Biochemist: What surface does this nanobody cover on the basic phospholipase A2 CoaTx-II?

Target: SLVELGKMILQETGKNAIPSYGFYGCNCGWGGRGKPKDATDRCCFVHKCCYKKLTDCDPKTDIYSYSWKNKTIICDVNNPCLKEMCECDKAVAICLRENLDTYNKKYRIYPKFLCKKPDTC

Starting nanobody: EVQLLESGGGEVQPGGSLRLSCAASGFTFSSYMMSWYRQAPGKQREWVSTINQLDTTYYAESVKGRFTISRDNAKNTLYLQMSSLRAEDTAVYYCAKLSGEWFGGRNLPDSWGQGTLVTVKP

This is the structural model for those sequences.
């Protein structure tokens, strides 16, 4: 669920998910997809495309367990859809951490009407 | 009721400067993105500039480096400082309040002023 995603983002980046990523660019947080503005925004584009593969679970509300061991996210859930969901969330949290060096405050609350159509997933 | 009232338009020579103001009332000014748009005779209204709730600014490519959007939340007033004006900047300039960003929309205009005319002599 969004609770696990927010926790993973905090664990990997040290940033609170909603203020830092809740309205970022064209793809992070609230809204649909758009042409990514930067690497951080692209992490979120890929993450939303990852969620589109989920057929038997709801990423907004369905809860899964994961482990935080040796500063690593471990997706040890047995349900196939929840396992995929966990891996989507793990991937974006890592991607956001890896791109903190180019995080741009000008995209933190980006006007969505400025977003162009995205490429296909 | 949302009210937006533009002022500061007029005639100016090429290369000149003008400062537009927009007095806003009827909503919590600091909680919304605000924009300037313009409409030249016979053309569609086009986006000029936007300022978000954190005072981050965005500009159309045609005005970047020449125009500066700003706001004064204590006075509920939006500004557009225009410099290096060109004949193609001649238009009616409109202040716009953008829709709430927290719960939907594409941050599109939902309220407009009546406009103020800027004429840059040829």
């Amino acid at each position: 669920s969004l609770v696990e995603l927010g926790k993973m983002i905090l664990q990997e980046t040290g940033k609170n998910a909603i203020p830092s990523y809740g309205f970022y660019g064209c793809n992070c947080g609230w809204g649909g997809r758009g042409k990514p503005k930067d690497a951080t925004d692209r992490c979120c584009f890929v993450h939303k495309c990852c969620y589109k593969k989920l057929t038997d679970c709801d990423p907004k509300t369905d809860i899964y367990s994961y482990s935080w061991k040796n500063k690593t996210i471990i997706c040890d859930v047995n349900n196939p859809c929840l396992k995929e969901m966990c891996e989507c969330d793990k991937a974006v949290a890592i991607c956001l951490r890896e791109n903190l060096d180019t995080y741009n405050k000008k995209y933190r609350i980006y006007p969505k009407f400025l977003c162009k159509k995205p490429d296909t997933c | 009721e949302v009210q937006l009232l533009e002022s500061g338009g007029g005639e100016v020579q090429p290369g000149g400067s003008l400062r537009l103001s927009c007095a806003a009332s009827g909503f919590t000014f600091s909680s919304y993105m605000m924009s300037w748009y313009r409409q030249a005779p016979g053309k569609q209204r086009e986006w000029v500039s936007t300022i978000n709730q954190l005072d981050t600014t965005y500009y159309a490519e045609s005005v970047k480096g020449r125009f500066t959007i700003s706001r004064d939340n204590a006075k509920n007033t939006l500004y557009l400082q225009m410099s290096s004006l060109r004949a193609e900047d001649t238009a009616v300039y409109y202040c716009a309040k953008l829709s709430g960003e927290w719960f939907g929309g594409r941050n599109l205009p939902d309220s407009w002023g009546q406009g103020t005319l800027v004429t840059v002599k040829p």

Structural biologist: Mainly a stretch near the target's C-terminus, where basic and hydrophobic residues mingle. Every structure and binding effect here comes from computation rather than measurement. Numbering is sequential along each chain, and residues are the binder's unless marked as target.

Biochemist: The first trial is Y58→M/W102→I. In CDR2, Y58 hydrogen-bonds to the backbone of target K106 and I109 and lies against target Y110, P111 and L114. In CDR3, W102 touches target F23. True or false: binding strengthens.

Structural biologist: False; predicted binding gets far weaker. No reliable pose emerges. Losing aromatic surface may be responsible, but neither replacement is isolated.

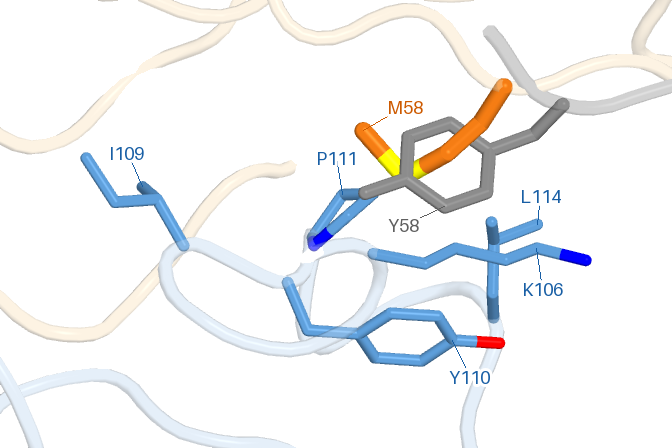
Y58→M, old side chain gray and new orange, with target K106, I109, Y110, P111 and L114 in blue. Here and below, any dashes link polar atoms that lie close in one sampled model; the text counts only contacts that most of the models share.

Biochemist: How does E101→I, at a CDR3 position without lasting contacts, change affinity?

Structural biologist: It is predicted to raise it, giving a new running best. Isoleucine reaches target F23 and W30, whose rings probably prefer a hydrocarbon neighbour to a carboxylate.

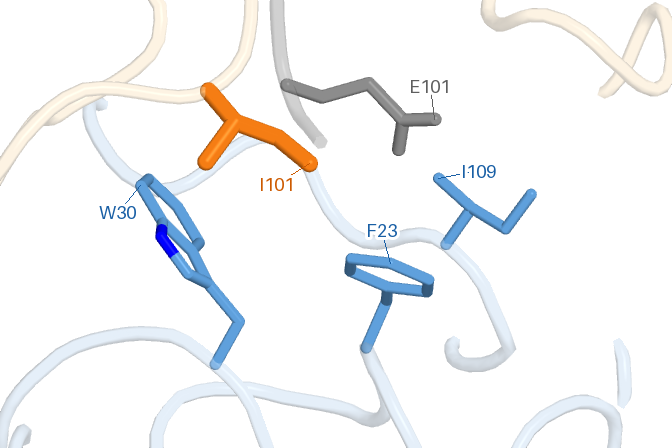
E101→I with target F23, W30 and I109.

Biochemist: Classify L98→I/G105→N/R106→M/N107→I: enhancing, neutral or detrimental? These CDR3 residues touch target P111, K112 and F113, with R106 and N107 hydrogen-bonding to the target backbone.

Structural biologist: Strongly detrimental, as modelled. The nanobody has no convincing placement, and the blame cannot be divided.

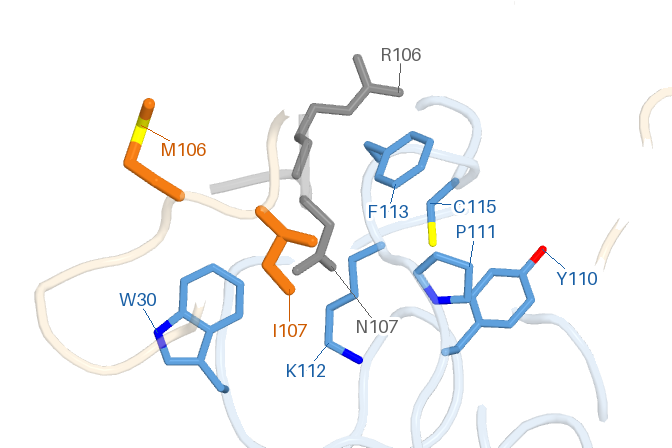
N107→I/R106→M with target P111, K112, F113 and C115.

Biochemist: R106 rests on target K112 and bonds to the backbone of target F113 and C115. True or false: R106→D alone strengthens binding.

Structural biologist: False; computed binding is far weaker. Only the backbone-to-backbone bond with target F113 survives, so in this setting the short aspartate apparently cannot make up for arginine's reach.

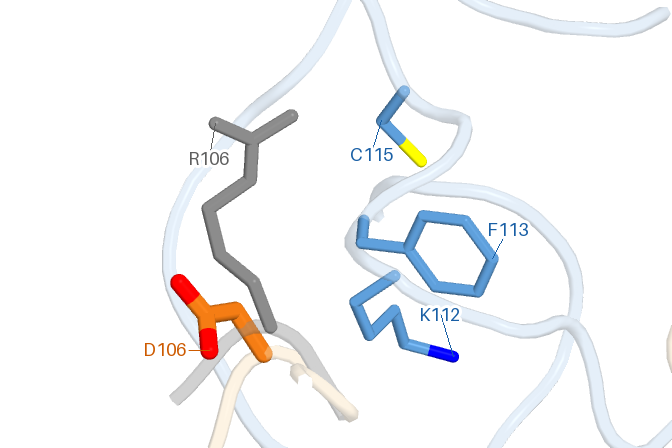
R106→D with target K112, F113 and C115.

Biochemist: How does replacing that same arginine with a large aromatic, R106→W, change affinity?

Structural biologist: It lowers predicted affinity. Tryptophan keeps the bond to target F113 and touches target K112 and C115, but loses the hydrogen bond to the latter, which may be the cost.

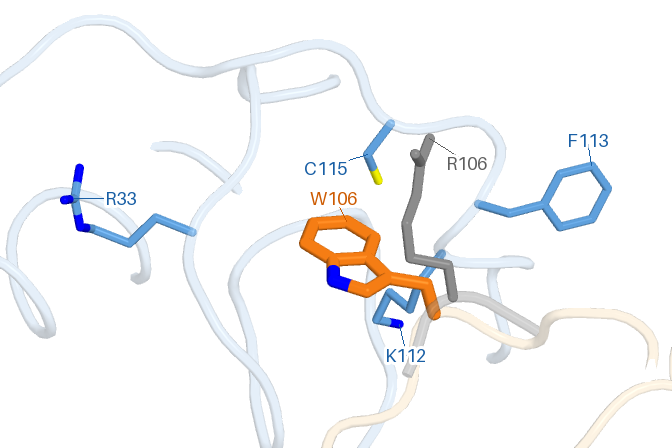
R106→W with target R33, K112, F113 and C115.

Biochemist: Classify T50→I/N52→R/L54→F/G105→L. T50 touches target P111, N52 bonds to target I109's backbone, L54 meets target R108 and I109, and G105 grazes target K112.

Structural biologist: Severely detrimental in the prediction. Larger side chains might crowd the interface, but there is no trustworthy pose to show it.

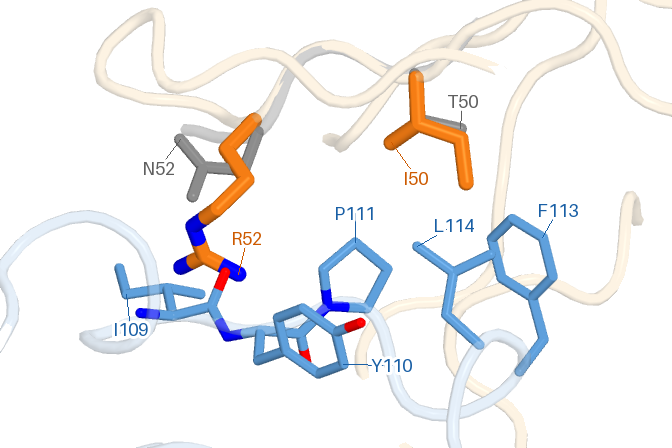
N52→R/T50→I overlaid on the earlier pose, with target I109, Y110, P111, F113 and L114.

Biochemist: L54 lies on target R108 and I109, and Y58 bonds to the target backbone. True or false: L54→E/Y58→F strengthens binding.

Structural biologist: True, predicted binding improves, and this becomes the running best. E54 forms a salt bridge with target R108 and still touches target I109. F58 gives up the hydrogen bonds but keeps the ring's packing. The charge pair plausibly helps, though the replacements are not separated.

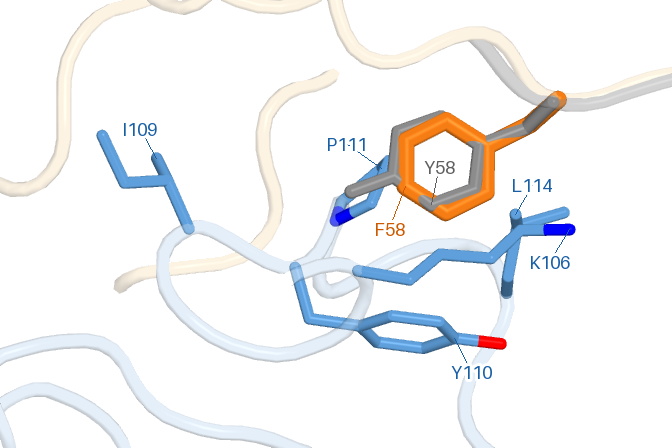
Y58→F with target K106, I109, Y110, P111 and L114.

Biochemist: How does G100→D/R106→D change affinity? G100 in CDR3 has no stable partner, and R106 now holds only its backbone bond to target F113.

Structural biologist: It is expected to lower it. D100 stays unengaged and D106 merely brushes target K112 and F113, while W102 gains contact with target F23. The lost bond may outweigh that gain.

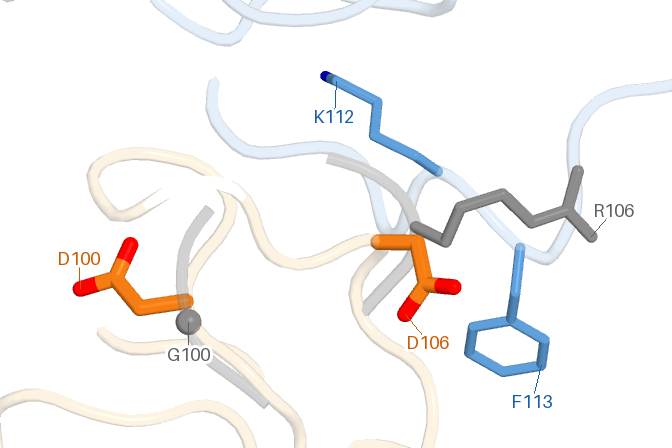
G100→D/R106→D with target K112 and F113.

Biochemist: Classify R106→D by itself on this running best, where arginine has that backbone bond.

Structural biologist: Strongly detrimental to modelled affinity. The bond persists, so the contacts don't explain the drop.

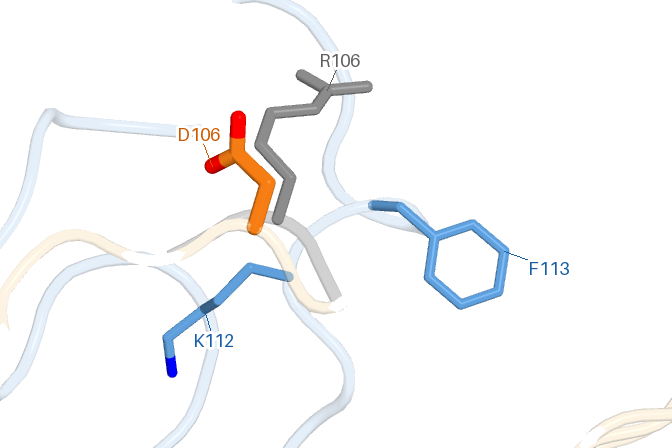
R106→D with target K112 and F113.

Biochemist: T56 in CDR2 touches target K106, and I101 meets target F23 and W30. True or false: T56→P/I101→D strengthens binding.

Structural biologist: False; it is predicted to weaken greatly. P56 retains its contact, while D101 leaves the aromatics. That fits a hydrophobic preference at 101, although proline could also strain CDR2.

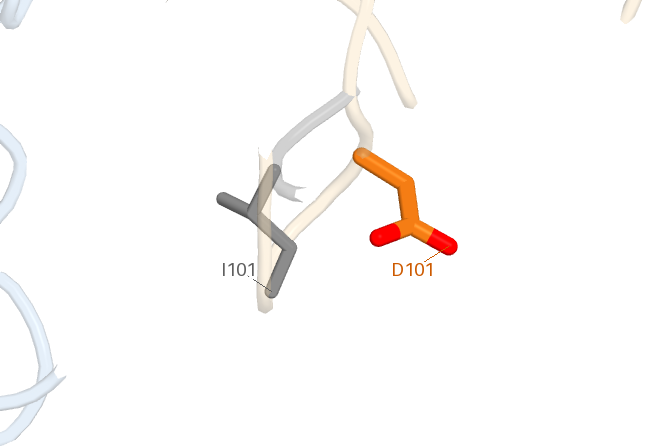
I101→D, with the old binder overlaid on the new pose.

Biochemist: How does Y32→F/G100→D change affinity? Neither Y32, in CDR1, nor G100 steadily touches the target.

Structural biologist: Computed affinity stays about the same. Neither new residue engages the target, and W102 picks up target F23 without evident benefit. The running best stands.

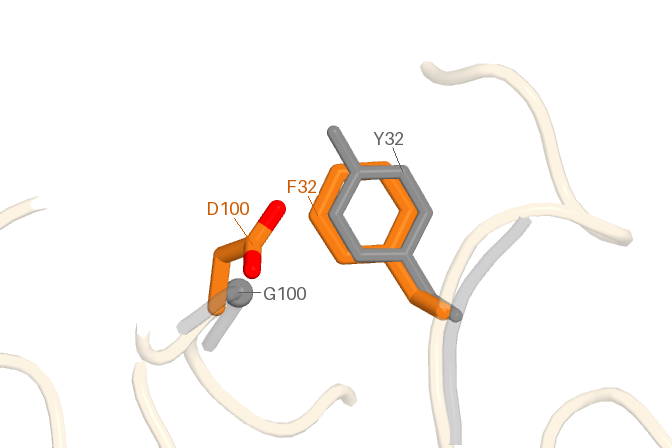
Close-up of Y32→F/G100→D.

Biochemist: Classify Q53→Y/F58→Q. Q53 in CDR2 touches target I109; F58 sits against target K106, Y110, P111 and L114.

Structural biologist: Highly detrimental, by prediction. No dependable pose remains. Polar glutamine is probably a poor substitute for the ring, though Y53 may contribute.

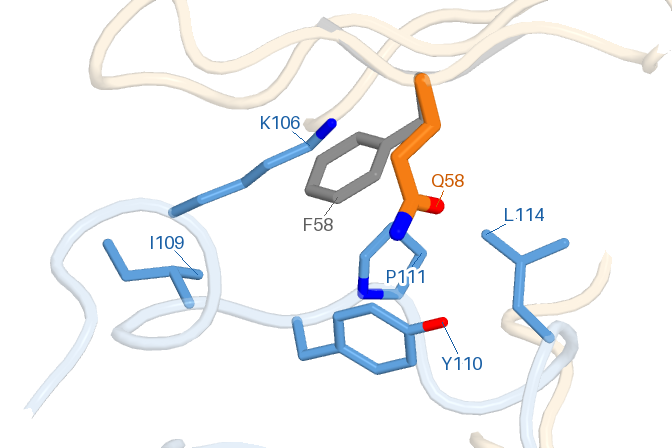
F58→Q overlaid on the earlier pose, with target K106, I109, Y110, P111 and L114.

Biochemist: E54→I/F58→V/I101→V/L108→I alters the salt bridge, that ring, the partner of target F23 and W30, and a CDR3 leucine grazing target F113. True or false: binding strengthens.

Structural biologist: False; modelled binding is much weaker. The pose is uncertain, as in every trial removing the ring at 58, though that change never comes alone.

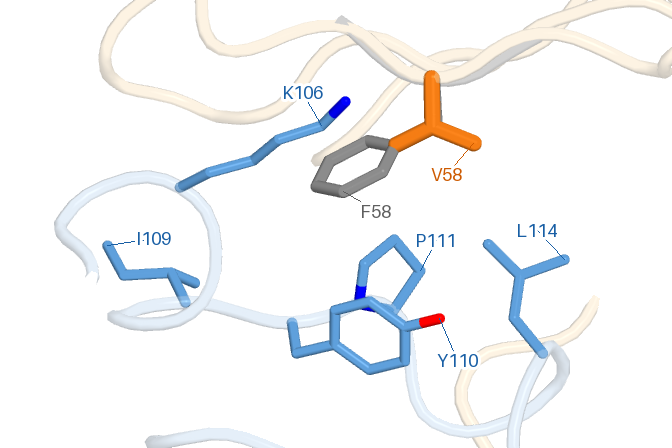
F58→V overlaid on the earlier pose, with target K106, I109, Y110, P111 and L114.

Biochemist: How does Q53→L/G100→D/F103→K/R106→D change affinity? Q53 touches target I109, R106 bonds to target F113, and G100 and F103 in CDR3 lack steady partners.

Structural biologist: It raises predicted affinity and becomes the running best. D106 keeps the backbone bond and also nestles against target F113, while W102 gains target I18 and F23. D100 and K103 remain unengaged. L53 only skims target I109, M33 loses it, and I101 loses target W30. Since R106→D alone hurts, its companions may let CDR3 settle differently, but none can take sole credit.

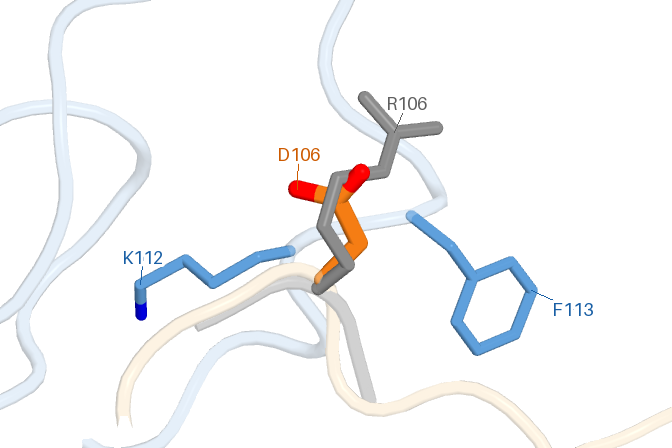
R106→D with target K112 and F113.

Biochemist: Classify Y32→F/T56→V/T57→A/S99→G. T56 touches target K106, T57 grazes it, and the others have no lasting contact.

Structural biologist: About neutral, as computed, so it isn't kept. These positions' contacts are unchanged, and valine, shaped like threonine, probably fills the same space.

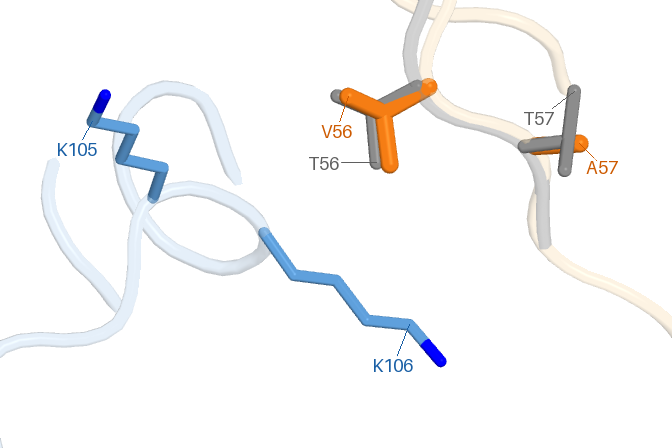
T56→V/T57→A with target K105 and K106.

Biochemist: Which design is best overall?

Structural biologist: The one carrying Q53→L/L54→E/Y58→F/G100→D/E101→I/F103→K/R106→D. It is predicted to bind far better than the start, with a confidently modelled interface.

Its sequence: EVQLLESGGGEVQPGGSLRLSCAASGFTFSSYMMSWYRQAPGKQREWVSTINLEDTTFYAESVKGRFTISRDNAKNTLYLQMSSLRAEDTAVYYCAKLSDIWKGGDNLPDSWGQGTLVTVKP

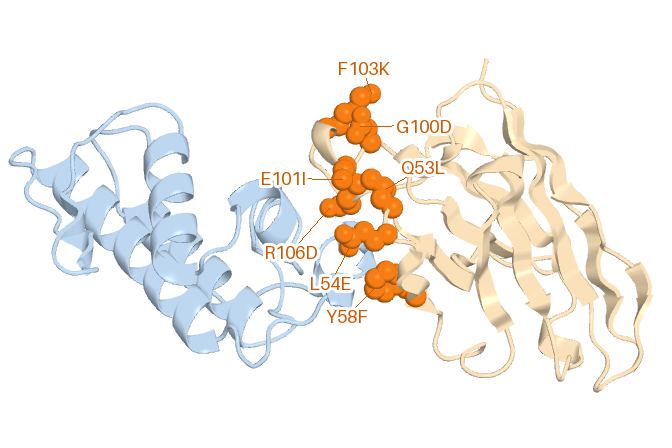
The final complex, target pale blue and binder pale orange, with changed side chains as orange spheres.

Biochemist: So what does this target want?

Structural biologist: The predictions favor an aromatic ring at 58 against target Y110, P111 and L114, a hydrophobic residue at 101 beside target F23, and probably an acid at 54 facing target R108. Framework W47 covers target F113 and L114, W102 meets target I18 and F23, and N52, N107 and the main chain at 106 hydrogen-bond to the target backbone.

They argue against losing the ring at 58, placing an acid at 101, or enlarging several CDR2 residues together. Although the target is basic, acids are not favored everywhere: aspartate at 106 is costly alone and appears in an improvement only alongside other replacements.